Talk notes: a minibinder on a Paenibacillus serine protease

The surface covered in this talk is a mixed one. Two target helices offer greasy side chains ringed by arginines and lysines, a strand lies beside them with its backbone open to pairing, and several loops close off the edge. The target is a serine protease from Paenibacillus sp. IHBB 10380, and the sequence shown may be one domain of it. The binder is a 77-residue minibinder. The structures are models, and each outcome is a computed shift in binding that nobody has measured.

Target sequence: MTHRAEPKGLAESERLRIVMETLQQSGRQLEPIQLPIREGEDLEYADYLDAPLPLVSDRMRRFLEKIMPGLVWRSVILADIKSMHQAVYWLLSPPTLKCLSNQSELHIDGTMKHLVLDQQRVTRPLFQVEGIRERYVFVNLMLAESLLRRDYVGITLHAVEHEDEGGVDQQ
Starting binder sequence: MEYYIKAAEALSMLSWDQLKEYKKKYELTKEDIEEVAEDIRNSKLYTELGIPEEEILKTAEDTLVLERYLEEKGDYD

Structure prediction before any mutation:
Amino acid sequence: MTHRAEPKGLAESERLRIVMETLQQSGRQLEPIQLPIREGEDLEYADYLDAPLPLVSDRMRRFLEKIMPGLVWRSVILADIKSMHQAVYWLLSPPTLKCLSNQSELHIDGTMKHLVLDQQRVTRPLFQVEGIRERYVFVNLMLAESLLRRDYVGITLHAVEHEDEGGVDQQ
Amino acid sequence: MEYYIKAAEALSMLSWDQLKEYKKKYELTKEDIEEVAEDIRNSKLYTELGIPEEEILKTAEDTLVLERYLEEKGDYD
């Protein structure tokens, strides 16, 4: 029986602190984060983990670093306290782009109702979008295809509404 | 829930000039590009996005350039 390793949750304040420290490190070296995992037998260590933090395996980090040299990384040690086993992961910190189109629609609570990106401002193959509450990680089509070819465990790619319905005038 | 969204017309990680240089360097054939394009056409993700043929071919070419670049680096996993 095989289960994937699952990190235990973090308090929201601690998660935010970790994210902000990593984004603001400015060349300083930060200590690795210790993150215990839930108990299980015959654990599989996936290449991508999305909770409580977006984490990638070292092989996925190496792939992403070749595509986007200079990505900001922070090591995260997943600890199986019962077995004393440790696995090294890396906190994924995609660049944030100001690429949200003013054609986008928000719900009253600030969540996204209709997402439209300004294509001219999307300048990276992997990114996050400034101005939305959701913590989506975006990839372009080239990177999506390259990810799919590598059979990484734990990645789910979703097609979502795209700007062609609201942003393209084909007169 | 985690979403990936199509970033239409996004530039590759390679600059415009680097992309053109690598396309020349790797001697990409129409057959190789078409093979990658067919994989894209059959992908559920790309089918759901309704991508026009021109964009599929461009994506296929860019993907192939990237894969050749990674092979040259010698760290391809």

In the starting model, the binder's Leu66 and Leu70 lay on the target's Ile67, Met142, Phe63 and Lys66, while its Asp39 and Glu67 formed salt bridges with the target's Arg149 and Arg150. Each trial altered the incumbent, meaning the best design so far, which at first was the starting design.

1. Trial 1 joined two mutations near the binder's N-terminus, Y4K and L11Q. Tyr4 had rested on the target's Thr156, and Leu11 had no steady partner. The pair was computed to be strongly favorable and became the incumbent. The pose shifted: Lys4 now lay against Tyr136 and His158, its backbone paired with Val137, and Gln11 grazed Gln119 and Asn140. Polar Gln11 probably suited those polar neighbors better than leucine, but the two mutations cannot be credited separately.

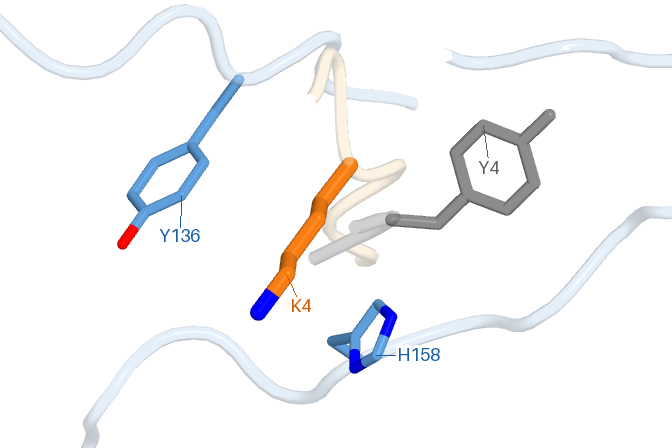
Close-up of Y4K, with the old side chain in gray, the new one in orange and the target's Tyr136 and His158 in blue; the old binder is laid onto the new pose. Dashes in these pictures mark polar contacts in a single prediction; some don't hold up in repeat predictions, and the text doesn't count them.

2. Trial 2 paired E2M with A8Q. Glu2 had sat against the target's Asp50, and Ala8, on the binder's strand, had backbone hydrogen bonds with Val139 and Leu141. The variant ranked much lower, so the incumbent stayed. In a shifted pose, Met2 met Leu157 and His158, while Gln8 only grazed Gln119. Tyr3 also lost its hydrogen bond to Arg15. The larger Gln8 may have disturbed the strand pairing, though E2M could share the blame.

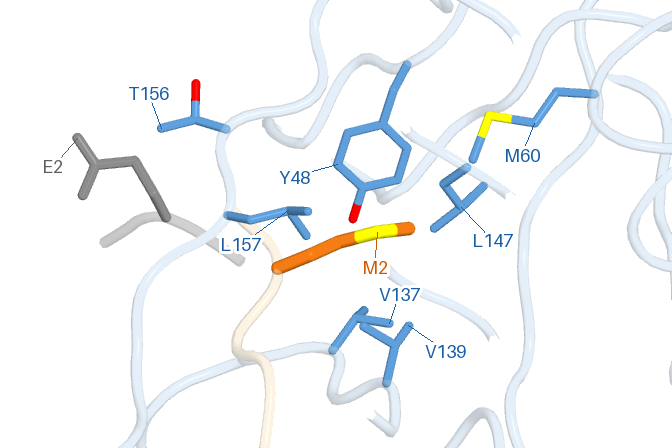
Close-up of E2M, the old binder laid onto the new pose, with the target's Tyr48, Met60, Val137, Val139, Leu147, Thr156 and Leu157.

3. Trial 3 was a single mutation, Y3E. Tyr3 was among the busiest binder residues: it hydrogen-bonded to Arg15, paired its backbone with Asp50, and nestled among Pro52, Leu53, Pro54, Arg135 and Val137. The modelled interface deteriorated, and the incumbent was kept. Glu3 had no steady contact, and the pose moved. A likely reason is that glutamate lacks the broad aromatic ring that had covered those prolines.

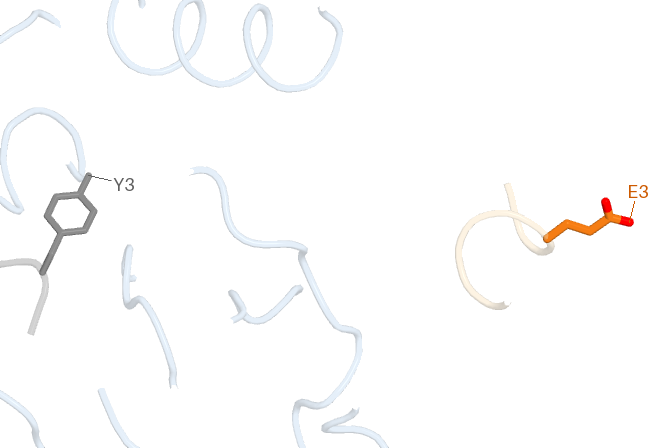
Close-up of Y3E, the old binder laid onto the new pose; no target residue is close enough to be drawn.

4. Trial 4 returned to position 2 with E2W alone. Glu2 still lay against the target's Asp50. This was computed to be strongly unfavorable, and the incumbent stood. The model could not place the variant with confidence, so there were no new contacts to read. Tryptophan's bulk may have been hard to fit, but the contacts do not settle it.

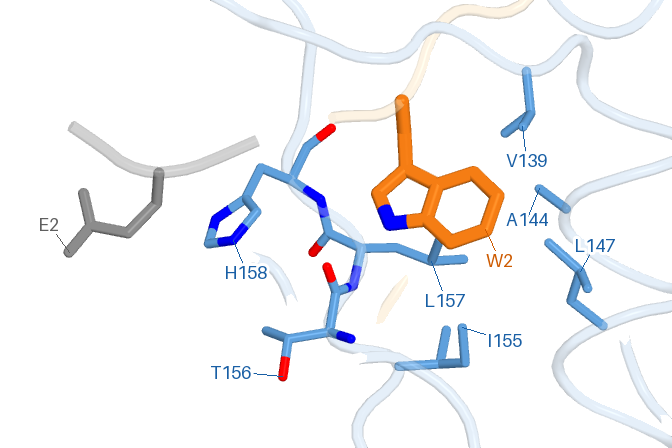
Close-up of E2W, the variant laid onto the earlier design's pose, with the target's Val139, Ala144, Leu147, Ile155, Thr156, Leu157 and His158.

5. Trial 5 combined A7G, on the binder's strand, with V36F, on its second helix. Ala7 had a backbone hydrogen bond with the target's His158; Val36 merely grazed Arg149. The variant ranked level with the incumbent, which was retained. Gly7 lost its steady contact, whereas Phe36 lay against Arg149. The larger Phe36 surface may have offset losses near the N-terminus, including Tyr3's bond to Arg15.

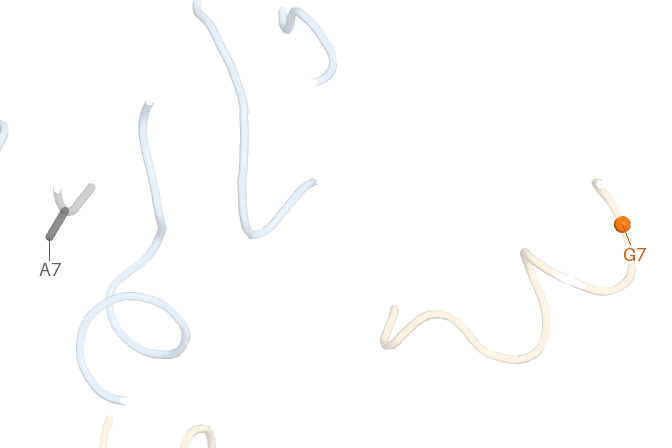
Close-up of A7G, the old binder laid onto the new pose; no target residue is close enough to be drawn.

6. Trial 6 brought together A10V, in a loop, and L70R, on the fourth helix. Ala10 had brushed Asn140, while Leu70 covered the target's Phe63 and Lys66. The pair ranked much lower and was dropped. No reliable pose emerged. Arginine at position 70 would bring positive charge close to Lys66, a plausible source of trouble, but A10V was present too.

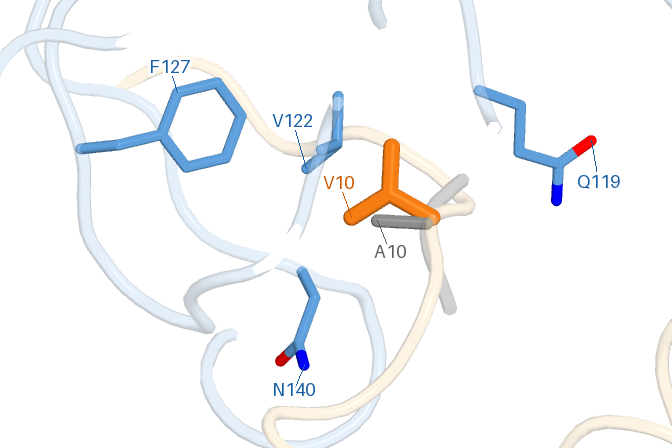
Close-up of A10V, with the target's Gln119, Val122, Phe127 and Asn140.

7. Trial 7 held E2V and G74D. Glu2 touched the target's Asp50, and Gly74, in the C-terminal loop, had no steady contact. The modelled interface deteriorated badly, leaving the incumbent in place. Neither new residue could be placed with confidence. Nothing in the contacts explains the size of the drop or divides it between the two mutations.

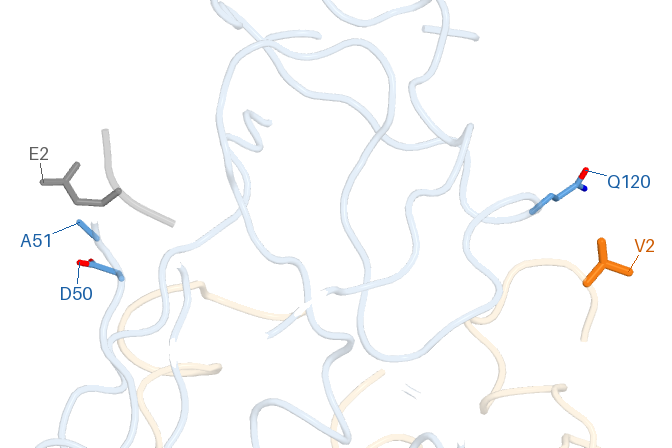
Close-up of E2V, the variant laid onto the earlier design's pose, with the target's Asp50, Ala51 and Gln120.

8. Trial 8 was L66Q, alone on the fourth helix. Leu66 had covered the target's Ile67 and Met142. The mutation was computed to be strongly unfavorable, and the incumbent went on unchanged. The model gave no trustworthy placement for Gln66. The simplest inference is that a polar side chain was a poor replacement for leucine between two greasy residues.

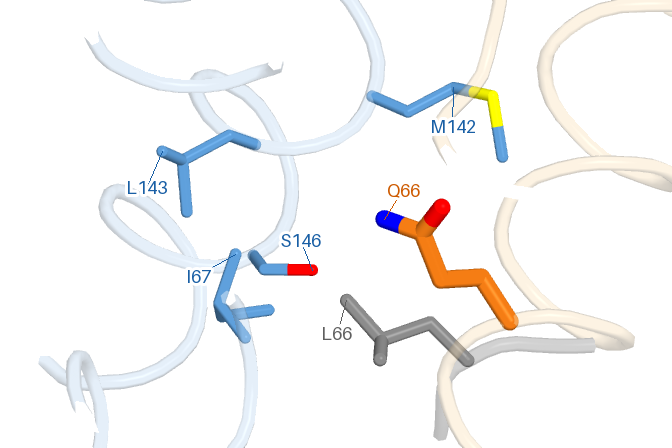
Close-up of L66Q, with the target's Ile67, Met142, Leu143 and Ser146.

9. Trial 9 was I40K, on the second helix, where Ile40 had rested against the target's Glu145. On charge alone, lysine might look attractive there. Yet the variant ranked much lower, and the incumbent remained. No confident placement was found, so the expected attraction never appeared in a usable model, and the contacts do not say why.

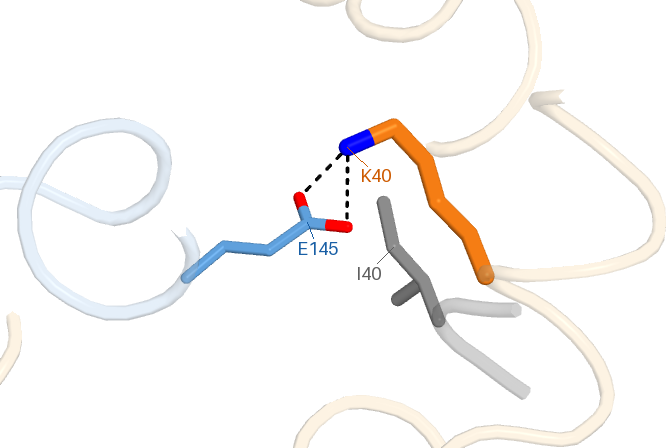
Close-up of I40K, with the target's Glu145.

10. Trial 10 put I40M together with L49R, on the third helix. Ile40 touched Glu145; Leu49 covered the target's Leu157, His158 and Ala159. The pair was computed to be unfavorable and was not carried forward. Met40 kept its contact with Glu145, but Arg49 held only Ala159, and Lys6 lost its hydrogen bond to the backbone of Ala159. Exchanging a greasy side chain for a charged one at position 49 probably contributed.

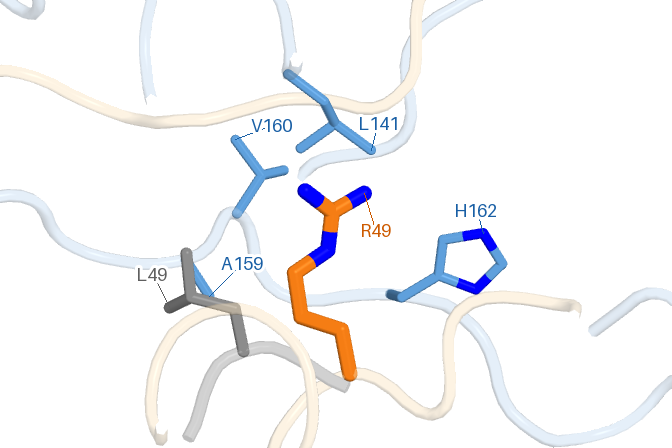
Close-up of L49R, the old binder laid onto the new pose, with the target's Leu141, Ala159, Val160 and His162.

11. Trial 11 joined K44E and I51Y. Lys44 had lain along the target's Leu148, and Ile51, in a loop, against Leu141. The variant ranked lower, and the incumbent survived. Tyr51 still touched Leu141, but Glu44 had no steady partner, and Ser43 lost its hydrogen bond to Glu145. The shorter Glu44 may have failed to reach Leu148, though the mutations were not separated.

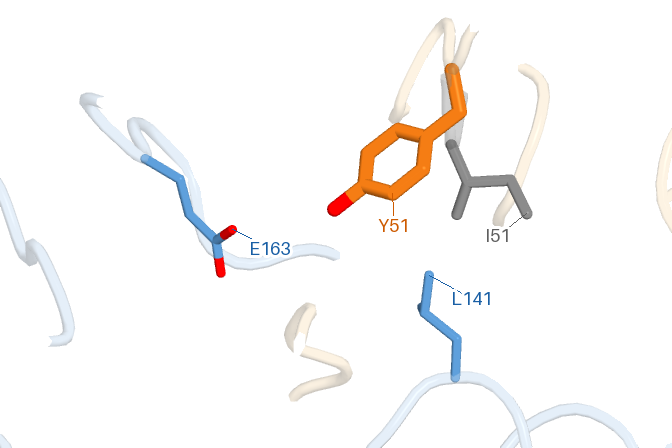
Close-up of I51Y, with the target's Leu141 and Glu163.

12. Trial 12 was E9I, in the loop after the binder's strand. Glu9 had only grazed the target's Leu141. The outcome was about even, and the incumbent was kept. Ile9 gained contact with Gln119, Leu141 and His162, while Lys6 lost its bond to the backbone of Ala159 and Ser43 its bond to Glu145. Extra greasy contact was perhaps offset by those losses.

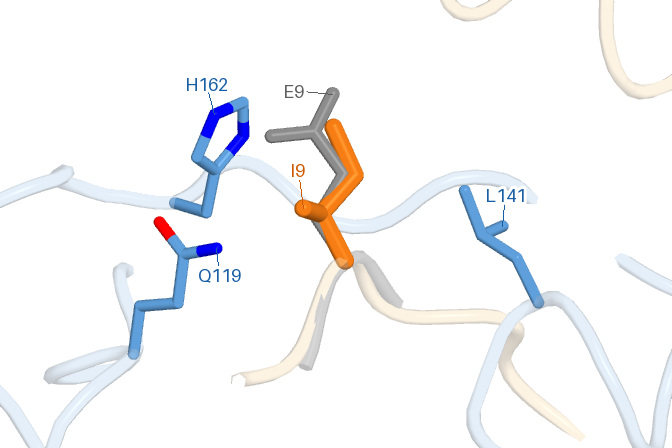
Close-up of E9I, with the target's Gln119, Leu141 and His162.

13. Trial 13 was D62E, on the fourth helix, where Asp62 lay against the target's Met142. The modelled interface improved, and this variant became the incumbent. Glu62 kept the Met142 contact. Elsewhere, Ala8 reached Val160 and Leu45 reached Leu157, while Lys6 and Ser43 each lost a hydrogen bond. Glutamate's extra length may have suited Met142 slightly better, but the contact changes were mixed.

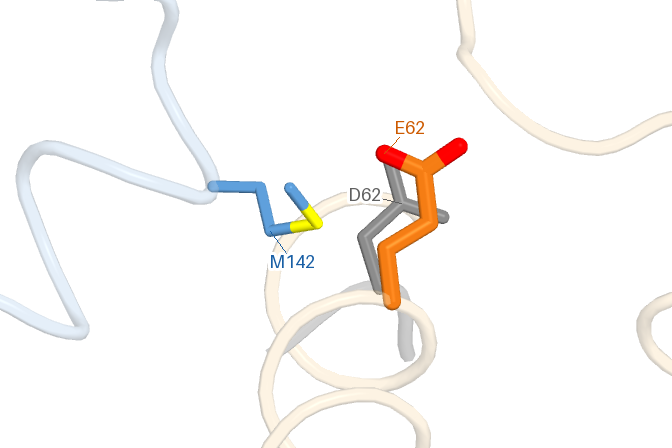
Close-up of D62E, with the target's Met142.

14. Trial 14 coupled I5E with E9Y. On the binder's strand, Ile5 was buried against the target's Tyr48, Val139 and Leu157, with its backbone bonded to His158; Glu9 touched Gln119. The pair was computed to be strongly unfavorable, so the incumbent held. Glu5 touched only Val137, and Tyr9 moved onto Asn140 and Met142. Placing a charge where isoleucine had met greasy neighbors is a likely cause, with E9Y a possible partner in it.

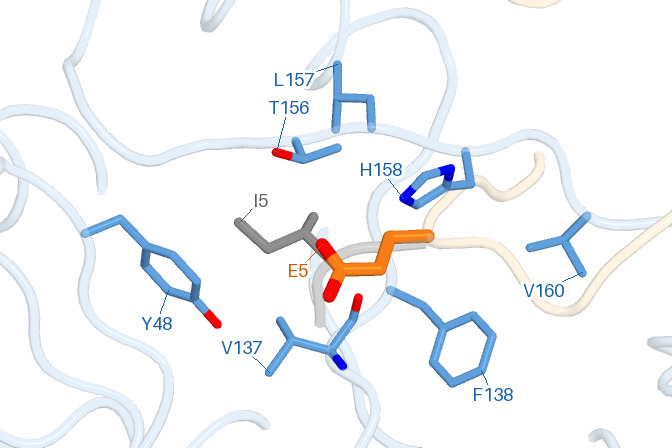
Close-up of I5E, with the target's Tyr48, Val137, Phe138, Thr156, Leu157, His158 and Val160.

15. Trial 15 combined E2K with I5V. Glu2 lay close to the target's Asp50, like charge facing like, and Ile5 had the contacts just described. The variant ranked much lower and was set aside. Lys2 only brushed Tyr136 instead of engaging Asp50. Val5 kept its backbone bond to His158 but lost Tyr48. Valine's smaller size may explain that lost contact; the full drop remains unexplained.

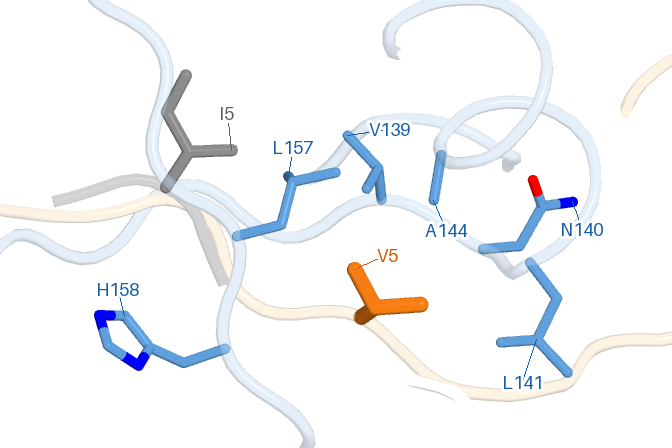
Close-up of I5V, the old binder laid onto the new pose, with the target's Val139, Asn140, Leu141, Ala144, Leu157 and His158.

16. Trial 16 held Y46L and E62L. Tyr46, on the third helix, hydrogen-bonded to the backbone of the target's Leu141 and Glu145; Glu62 lay against Met142. The modelled interface deteriorated, and the incumbent was retained. Leu46 barely reached Leu141, though Leu62 still touched Met142. Leucine cannot replace tyrosine's side-chain hydrogen bonds, which probably mattered, but E62L may also have contributed.

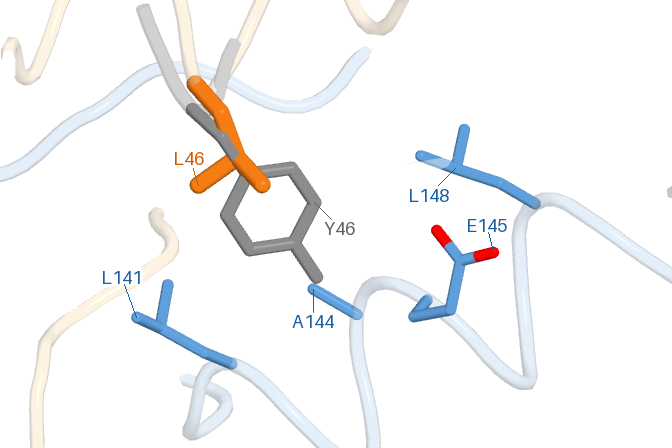
Close-up of Y46L, with the target's Leu141, Ala144, Glu145 and Leu148.

17. Trial 17 joined D75F and Y76M in the C-terminal loop. By this stage Asp75 only grazed the target's Lys66, and Tyr76 grazed Lys66 and Arg150. The pair ranked much higher and became the incumbent. Phe75 settled over Arg62, Phe63 and Lys66, whereas Met76 had no steady contact. An aromatic side chain beside Phe63 is a sensible reason, although Y76M was never tried alone.

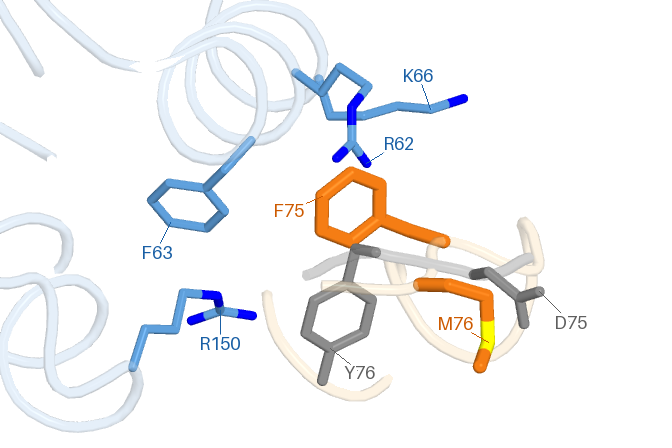
Close-up of D75F and Y76M, with the target's Arg62, Phe63, Lys66 and Arg150.

18. Trial 18 paired A7V with A10E. Ala7 had its backbone bond to His158, and Ala10 lay against the target's Val122. The variant was computed to be strongly unfavorable, and the incumbent stayed. Val7 kept the backbone bond and added Ala144 and Leu157, but Glu10 merely brushed Gln119 and Leu141. A charged side chain was probably a poor substitute for alanine beside Val122, though A7V cannot be cleared.

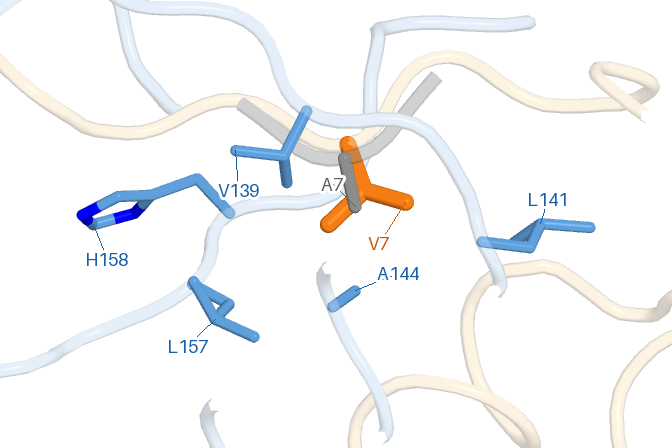
Close-up of A7V, with the target's Val139, Leu141, Ala144, Leu157 and His158.

The best design overall was therefore the incumbent from trial 17, carrying Y4K, L11Q, D62E, D75F and Y76M. It was predicted to bind far better than the starting design.

Final binder sequence: MEYKIKAAEAQSMLSWDQLKEYKKKYELTKEDIEEVAEDIRNSKLYTELGIPEEEILKTAEETLVLERYLEEKGFMD

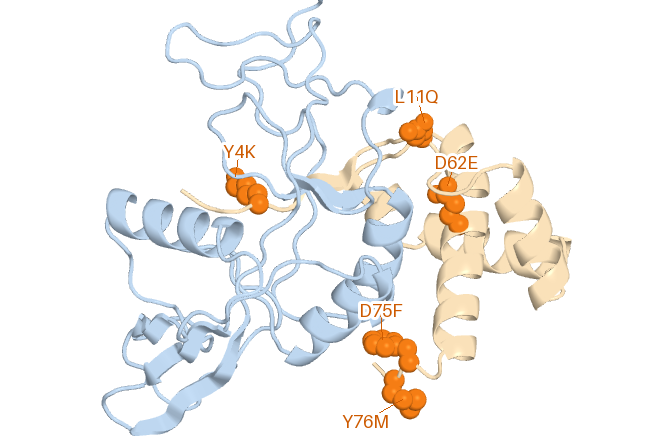
The whole final complex, with the target in pale blue, the binder in pale orange and the side chains that differ from the start as orange spheres.

What, then, does this target want? The predictions favor a binder whose N-terminal segment pairs with the target's strand and neighboring loop through its backbone. Within it, they favor an aromatic Tyr3 among the prolines and a greasy Ile5; both replacements at position 5 ranked much lower, but each had company. Small alanines at positions 8 and 10 look safest, again from paired mutations. Glu2 is best left alone: all four replacements ranked much lower, including tryptophan by itself, for reasons the contacts leave open.

On the helices, the predictions favor greasy side chains at positions 40 and 66, where lysine and glutamine, each alone, cost a great deal. Leucines at 49 and 70 seem to follow the same rule, less certainly. Position 62 favored glutamate over aspartate, and Tyr46 appears worth keeping. At position 75, an aromatic residue over Phe63 and its basic neighbors looks promising, with credit shared with Y76M. Position 9 accepted isoleucine without gain.

The main thing to avoid is putting charged or polar side chains where the binder meets greasy surface. Nor should an opposite charge nearby be taken as a promise: lysine near Glu145 or Asp50 did not help in these models. The salt bridges from Asp39 and Glu67 to Arg149 and Arg150 persisted in the final model, but no trial altered them, so their worth remains an open question.